# Side-chain swaps in a minibinder against a STAS/SEC14 domain-containing protein

The target was a STAS/SEC14 domain-containing protein from Flavobacteriaceae.

Target sequence: MQVINSPFYADCLHTIKKPFGEFFIFPDFVIGEISEGVHYNWDLAIEVIEEVYEYFGSRDIDVTYISNRIHSYSLHPQDWIKFFKNNHYINGFGIVTYNKITFKNVLIEKLFFTSNLRQFETLEAAIDWALSLSSRNKRRKKG

Starting minibinder: SEMLELLVEQLEEGADYIENLLKNPKAWDPTRRDRRYVKKKAREIAEELLEDAGGDRELKRRTRRARRKIIRLLNQ

Predicted structure:
Amino acid sequence: MQVINSPFYADCLHTIKKPFGEFFIFPDFVIGEISEGVHYNWDLAIEVIEEVYEYFGSRDIDVTYISNRIHSYSLHPQDWIKFFKNNHYINGFGIVTYNKITFKNVLIEKLFFTSNLRQFETLEAAIDWALSLSSRNKRRKKG
Amino acid sequence: SEMLELLVEQLEEGADYIENLLKNPKAWDPTRRDRRYVKKKAREIAEELLEDAGGDRELKRRTRRARRKIIRLLNQ
Repeated sequence: MQVINSPFYADCLHTIKKPFGEFFIFPDFVIGEISEGVHYNWDLAIEVIEEVYEYFGSRDIDVTYISNRIHSYSLHPQDWIKFFKNNHYINGFGIVTYNKITFKNVLIEKLFFTSNLRQFETLEAAIDWALSLSSRNKRRKKG
Repeated sequence: SEMLELLVEQLEEGADYIENLLKNPKAWDPTRRDRRYVKKKAREIAEELLEDAGGDRELKRRTRRARRKIIRLLNQ
């Protein structure tokens, strides 16, 4: 399900539109939808990360990222290590998949990912998980 | 099961992916800490697959082999 066709879109604070995808900012999570056939890499990801920081006015943010994989695209799983080495942080990384091919690529990403990474079959399940992480982190951190 | 076999296949493909990455420093130039981290993830993933495989000896053998390959590659 695309975010714009979901009941959750009503809570979207801001949309980042790029030639390579759309990214929906919510209070405690960001949902990304990469366009069909894109080669998604660190150079593209950093553009989005910086715009998310600009929107919130801070690089010190506690959000969960949800990859809503409604299209087929490629990525560089090892680039996830660059995310953490550049002192970026996320509460979790949720992946919503709709077919076996998309599901197959998720395990390779887990090899390079340092944060909580989970796979879901529905957007609702990923959002529920992201909200649970935000509540837990706010209690553990002053929040 | 079909899902578990796909996951084991993905781990095997992950080993091949790492092997190819290590041949191309422009694609990935891991530090000692990066290598240690990926080895840890490979062990965690393999542990889950071994538990899920139950009594399926062939899937367990493939899982252990893939884990060993990843660790060996990252120990170089």

Every structure and binding effect described here was computed, and none was measured.

## E2K

The first variant swapped E2 in the binder's first helix for lysine, and it came out behind the starting design in the prediction. Neither side chain held a steady contact with the target, so the contacts did not explain the drop. One possibility is that the new positive charge was unwelcome near the target's K100.

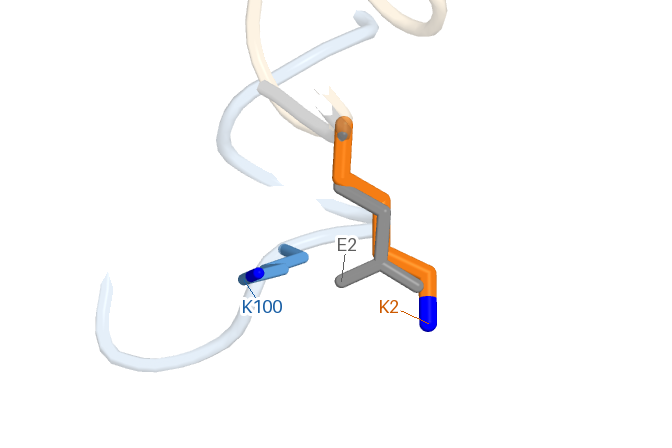
E2K near target K100, with the old side chain in gray, the new one in orange and target residues in blue. Dashes in these pictures mark polar contacts in a single prediction; the text follows the consensus of the predictions, so the two can differ.

## W28L

With W28L, in the loop after helix 1, the binder was predicted to bind far more weakly than its parent, the best design so far. The tryptophan had lain against target Q78, I81 and F112, whereas the leucine variant could not be placed reliably. Leucine is also hydrophobic, but it probably could not cover the surface spanned by the broad indole ring.

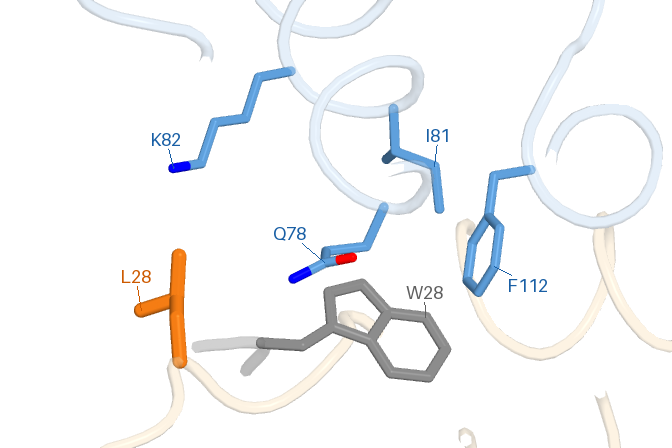
W28L overlaid on the parent's pose, with target Q78, I81, K82 and F112.

## Q10M

Q10M, in helix 1, was far inferior by the score. The glutamine had hydrogen-bonded to the backbone of target F103 and K104 while resting against K104 and L107. With methionine, the binding mode became uncertain. Methionine keeps roughly the same bulk but cannot replace those hydrogen bonds, which may have made it a poor fit so close to the target's backbone.

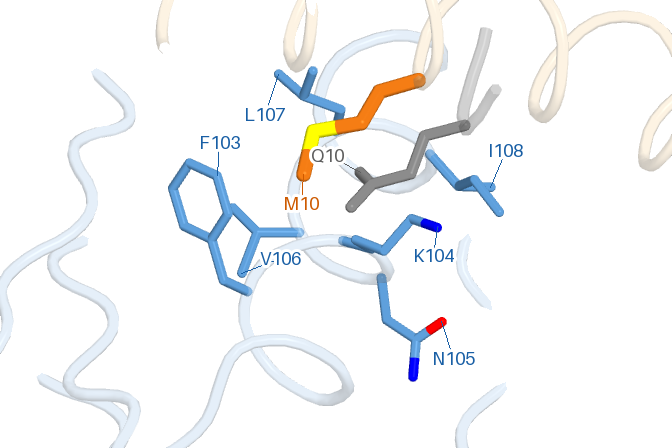
Q10M beside the target stretch from F103 to I108.

## I18Q

Swapping I18 in helix 1 for glutamine put the variant far behind in the prediction. The isoleucine had only grazed target L111 and F112, yet without it no dependable complex emerged. Such light contact hardly accounts for the loss. A polar amide may have been costly in these greasy surroundings, or may have disturbed the binder's own packing.

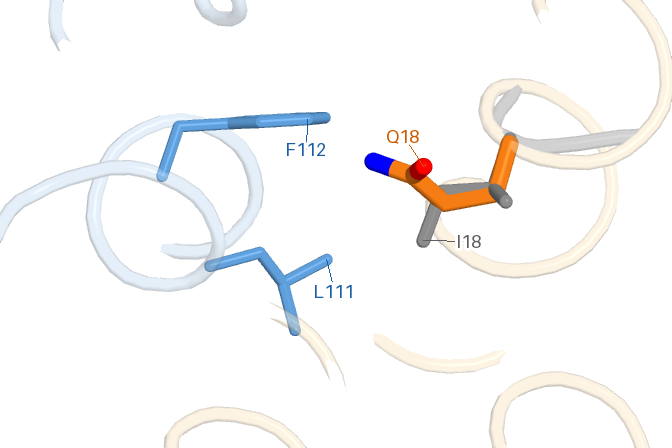
I18Q superimposed on the parent's pose, with target L111 and F112.

## L6F

The L6F variant, also altered in helix 1, was predicted to bind more weakly. Leucine had made only glancing contact with target K100, and the phenylalanine version had no trustworthy placement on the target. The rigid ring may have been awkward to accommodate, though the contacts offered no clear cause.

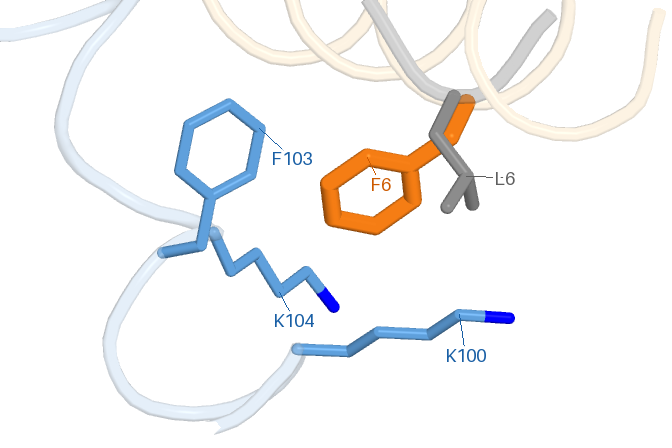
L6F with target K100, F103 and K104.

## W28T

Threonine in place of the loop's W28 left the variant far inferior by the score. As with leucine, the model could not settle on a complex. A short, partly polar side chain has little chance of reaching target Q78, I81 and F112 together, so the two swaps suggested that the tryptophan's large surface anchored this loop.

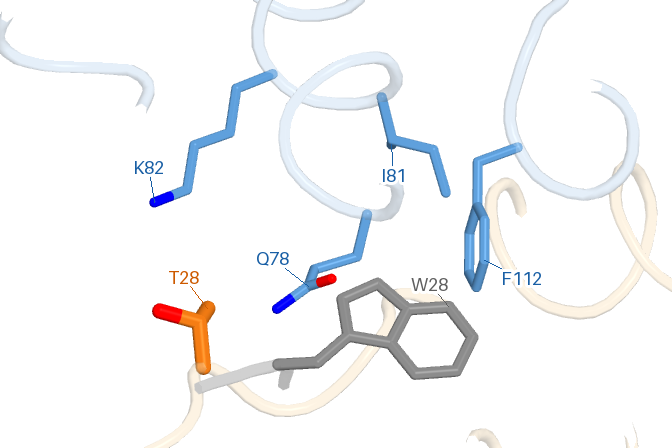
W28T laid onto the parent's pose, with target Q78, I81, K82 and F112.

## D34E

D34E, in helix 2, came out about level in the prediction. Glutamate kept the aspartate's salt bridge to target K85, and its longer chain also reached target I81. Meanwhile, binder Y37 lost its contact with target F112. Either acid apparently served the lysine well enough, and the starting design remained the parent.

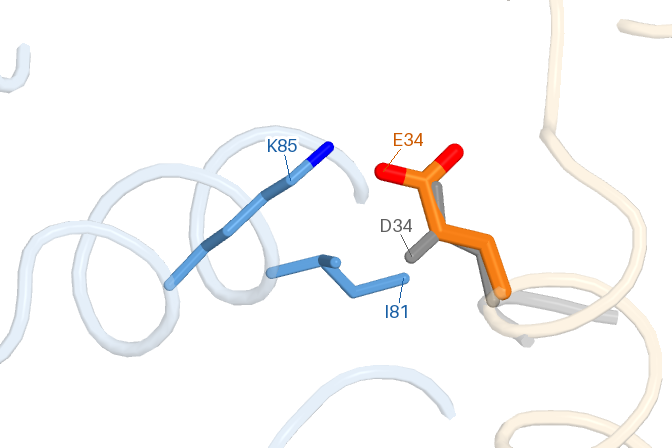
D34E with target I81 and K85.

## Q10G

Replacing Q10 in helix 1 with glycine gave a variant predicted to bind far more tightly. The glutamine's hydrogen bonds to the backbone of target F103 and K104 disappeared, and glycine only brushed K104, L107 and I108. Elsewhere, I70 in the binder's third helix gained contact with target L111.

Glycine usually costs a helix some stability, but it lets another helix approach closely. Read alongside Q10M, the result suggested a cramped spot, where glutamine partly paid for its bulk with hydrogen bonds, methionine did not, and removing the side chain let the binder seat better. Q10G became the new parent.

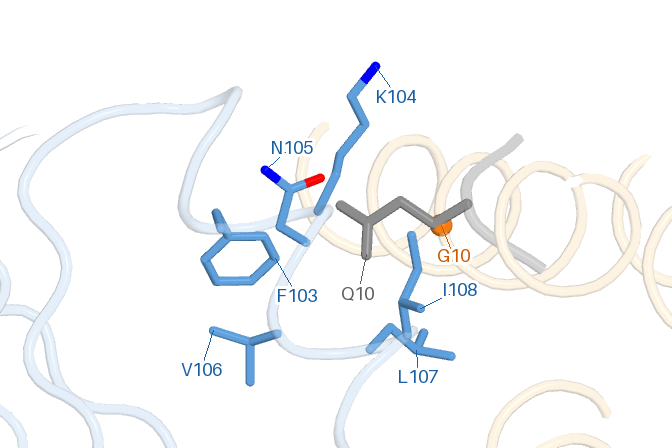
Q10G against target residues F103 through I108.

## A27Y

On the Q10G parent, the loop swap A27Y made no real difference to predicted binding. Residue 27 hydrogen-bonded to target Q78 through its own backbone both before and after. The tyrosine ring added contact with target H76, but that brought no evident benefit, and the swap was not kept.

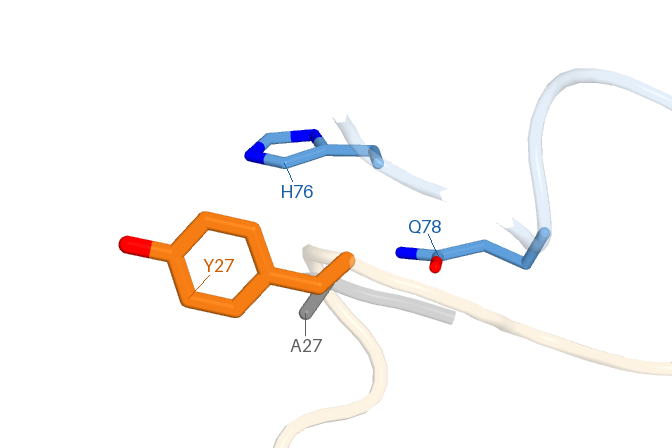
A27Y with target H76 and Q78.

## A27K

A27K was likewise on a par with the parent by the score. The backbone hydrogen bond to target Q78 persisted, and the lysine found no additional partner. A bond made by the main chain can survive very different side chains, provided the loop keeps its shape.

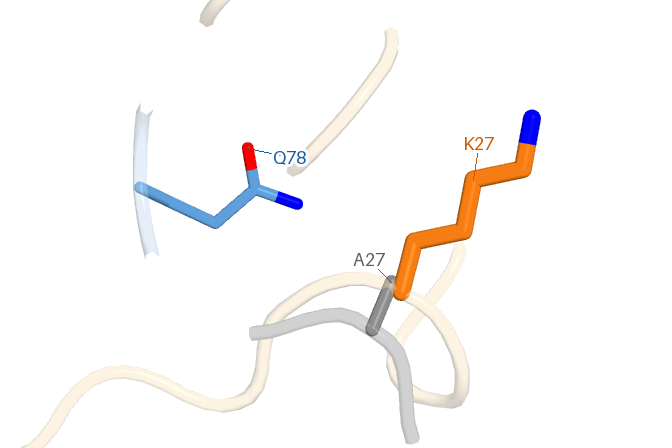
A27K beside target Q78.

## I45V

Shortening I45 in helix 2 to valine left predicted binding about the same. Isoleucine had touched target L107, K110 and L111, while valine reached only L107. Binder D34 also lost contact with target I81, as did binder I70 with target L111. These contacts seemed to contribute little, and the parent stayed as it was.

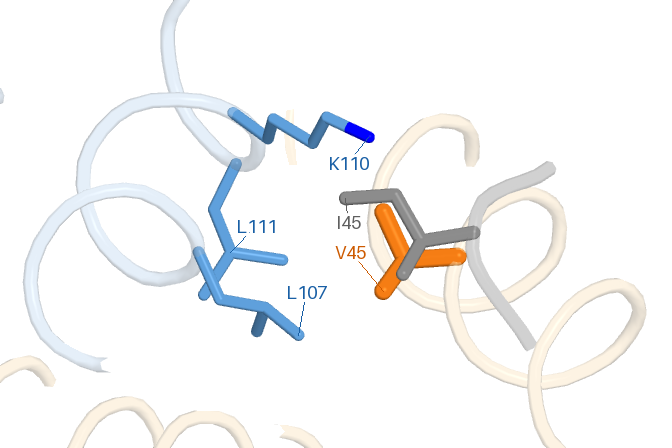
I45V with target L107, K110 and L111.

## I18M

The helix 1 swap I18M finished roughly even with the parent in the prediction. Where isoleucine had skimmed target L111 and F112, methionine settled more fully against F112. Given the large loss with glutamine on the earlier parent, this position appeared to need hydrophobic character more than a particular shape. The swap was not carried forward.

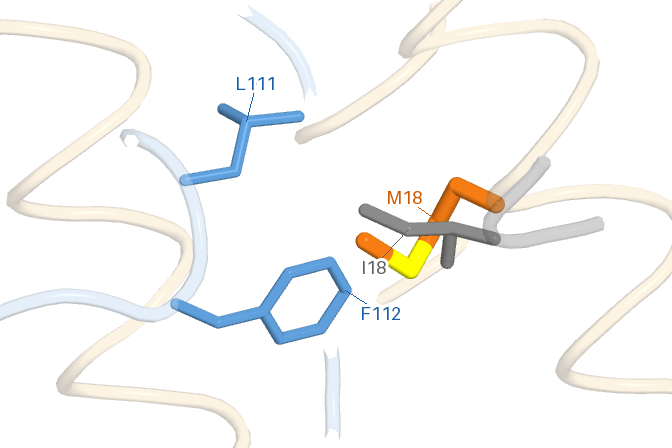
I18M with target L111 and F112.

## L11P

L11P, in the middle of helix 1, was predicted to bind far more weakly. Leucine had rested against target L107, and with proline the position of the binder was in doubt. Proline lacks the backbone NH needed for helical hydrogen bonding, so it probably distorted the helix as well as removing a hydrophobic side chain.

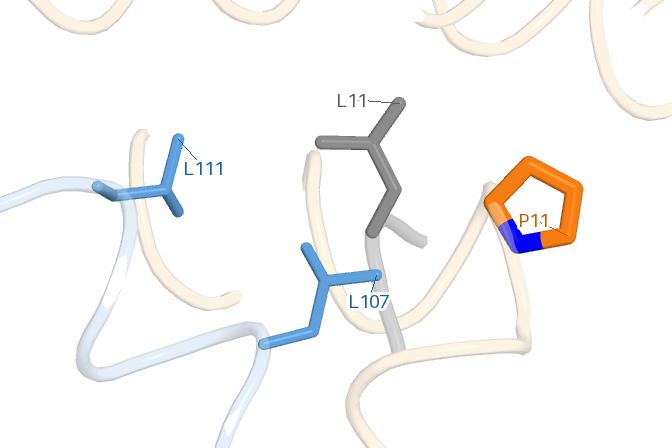
L11P mapped onto the parent's pose, with target L107 and L111.

## E2Y

Tyrosine at position 2 of helix 1, E2Y, was neither superior nor inferior by the score. In this parent, unlike the starting design, E2 formed a salt bridge with target K100. Tyrosine traded it for a contact with the same lysine, whose long aliphatic stem can accommodate a ring. The salt bridge thus looked replaceable, although E2 was retained.

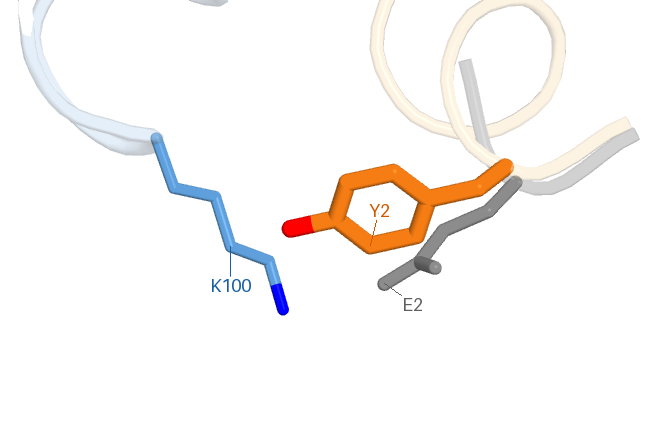
E2Y next to target K100.

## A27D

A27D, in the loop, left the prediction essentially unchanged. The backbone hydrogen bond to target Q78 held again, while binder E2 lost its salt bridge to target K100. Aromatic, basic and acidic residues had now all been tolerated at position 27, suggesting that the side chain mattered little. Alanine stayed.

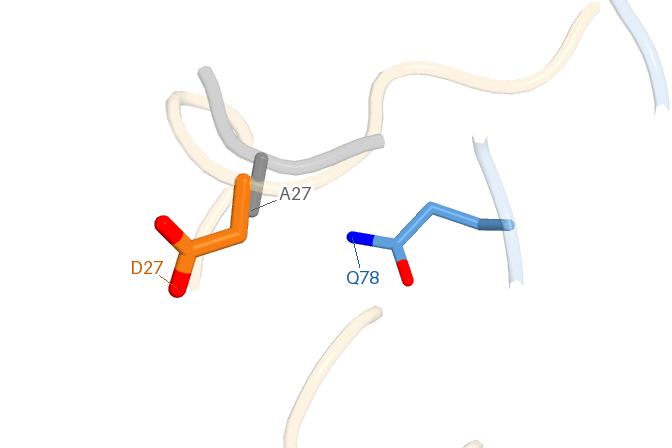
A27D beside target Q78.

## Y37Q

With Y37Q in helix 2, the variant came out ahead in the prediction. Tyrosine had lain against target F112 and hydrogen-bonded to the backbone of F113 and T114, whereas glutamine simply rested against T114. The contacts alone did not explain the gain. A smaller, more flexible polar residue may have fitted more easily beside this target loop. The design carrying both Q10G and Y37Q became the parent.

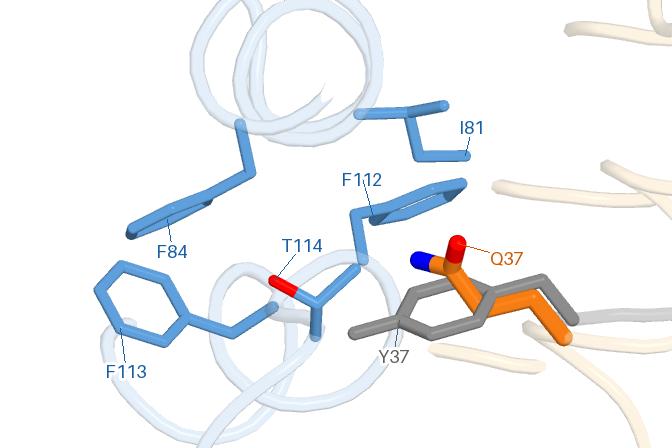
Y37Q with target I81, F84, F112, F113 and T114.

## I45D

Putting aspartate at position 45 of helix 2, I45D, produced about the same predicted binding as the new parent. The isoleucine's contacts with target L107, K110 and L111 dwindled to a faint touch on the last two. Binder L11 lost target L107 and binder I70 lost target L111, while binder E13 gained target I108.

Since both valine and a charged residue were tolerated, position 45 probably lay at a forgiving edge of the hydrophobic patch. The parent was retained.

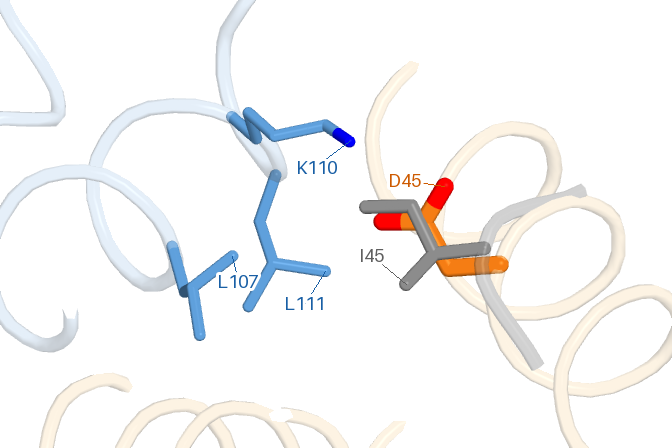
I45D with target L107, K110 and L111.

## K41R

K41R, in helix 2, tied approximately with the parent by the score. Lysine had lain along target L111 and F113 and hydrogen-bonded to N116 and the backbone of F113 and S115. Arginine kept the L111 contact and bonded to the backbone of K110 and F113. Both offer a long nonpolar stem tipped with hydrogen-bond donors, which may explain why they were interchangeable. The swap was not adopted.

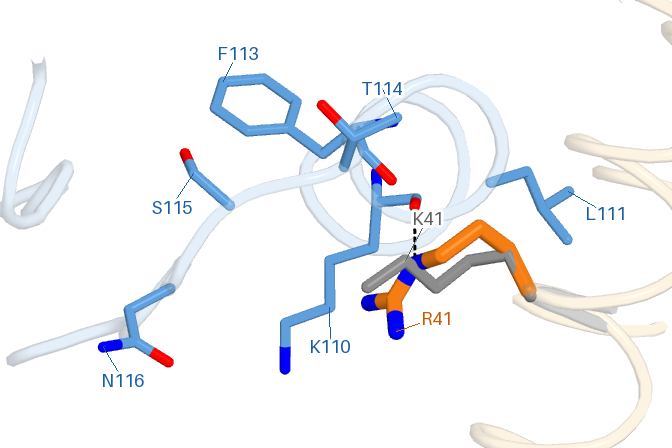
K41R with target K110, L111 and F113 through N116.

## What this target wants from a binder

The best design overall carried Q10G and Y37Q. It was predicted to bind far more tightly than the starting design, and its modelled interface was confident.

Final sequence: SEMLELLVEGLEEGADYIENLLKNPKAWDPTRRDRRQVKKKAREIAEELLEDAGGDRELKRRTRRARRKIIRLLNQ

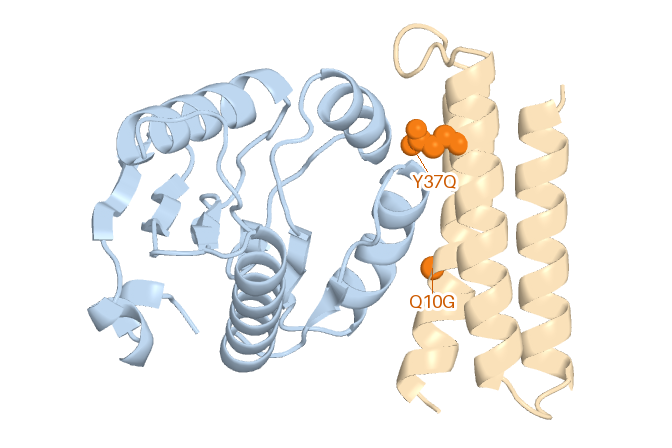
The final complex, with the target in pale blue, the binder in pale orange and the side chains that differ from the start as orange spheres.

The predictions favored covering the target's hydrophobic surface around F103, L107, I108, L111 and F112, along with nearby I81. Binder M3, L7 and L11 met the F103 and L107 end, while Y17, I18, L21, W28 and V38 gathered around F112. Among these, the swaps supported a large aromatic at 28 and a hydrophobic residue at 18. The others went untested, apart from proline at 11.

The predictions also favored less bulk in two places: glycine at binder position 10, facing target K104, L107 and I108, and glutamine over tyrosine at 37, beside target T114. Both swaps gave up hydrogen bonds, so fit seemed to matter more than the number of contacts.

Around that core, the modelled binder paired acids with target lysines: E2 with K100, E9 and E13 with K104, and D34 with K85. Position 34 accepted either acid, and position 2 also accepted tyrosine. Lysine or arginine suited position 41, where it could bond to the target's backbone, and positions 27 and 45 tolerated every swap tried.

By the predictions, the changes to avoid were a smaller residue at 28, methionine at 10, polar glutamine at 18 and proline at 11, followed by the milder penalties of phenylalanine at 6 and lysine at 2.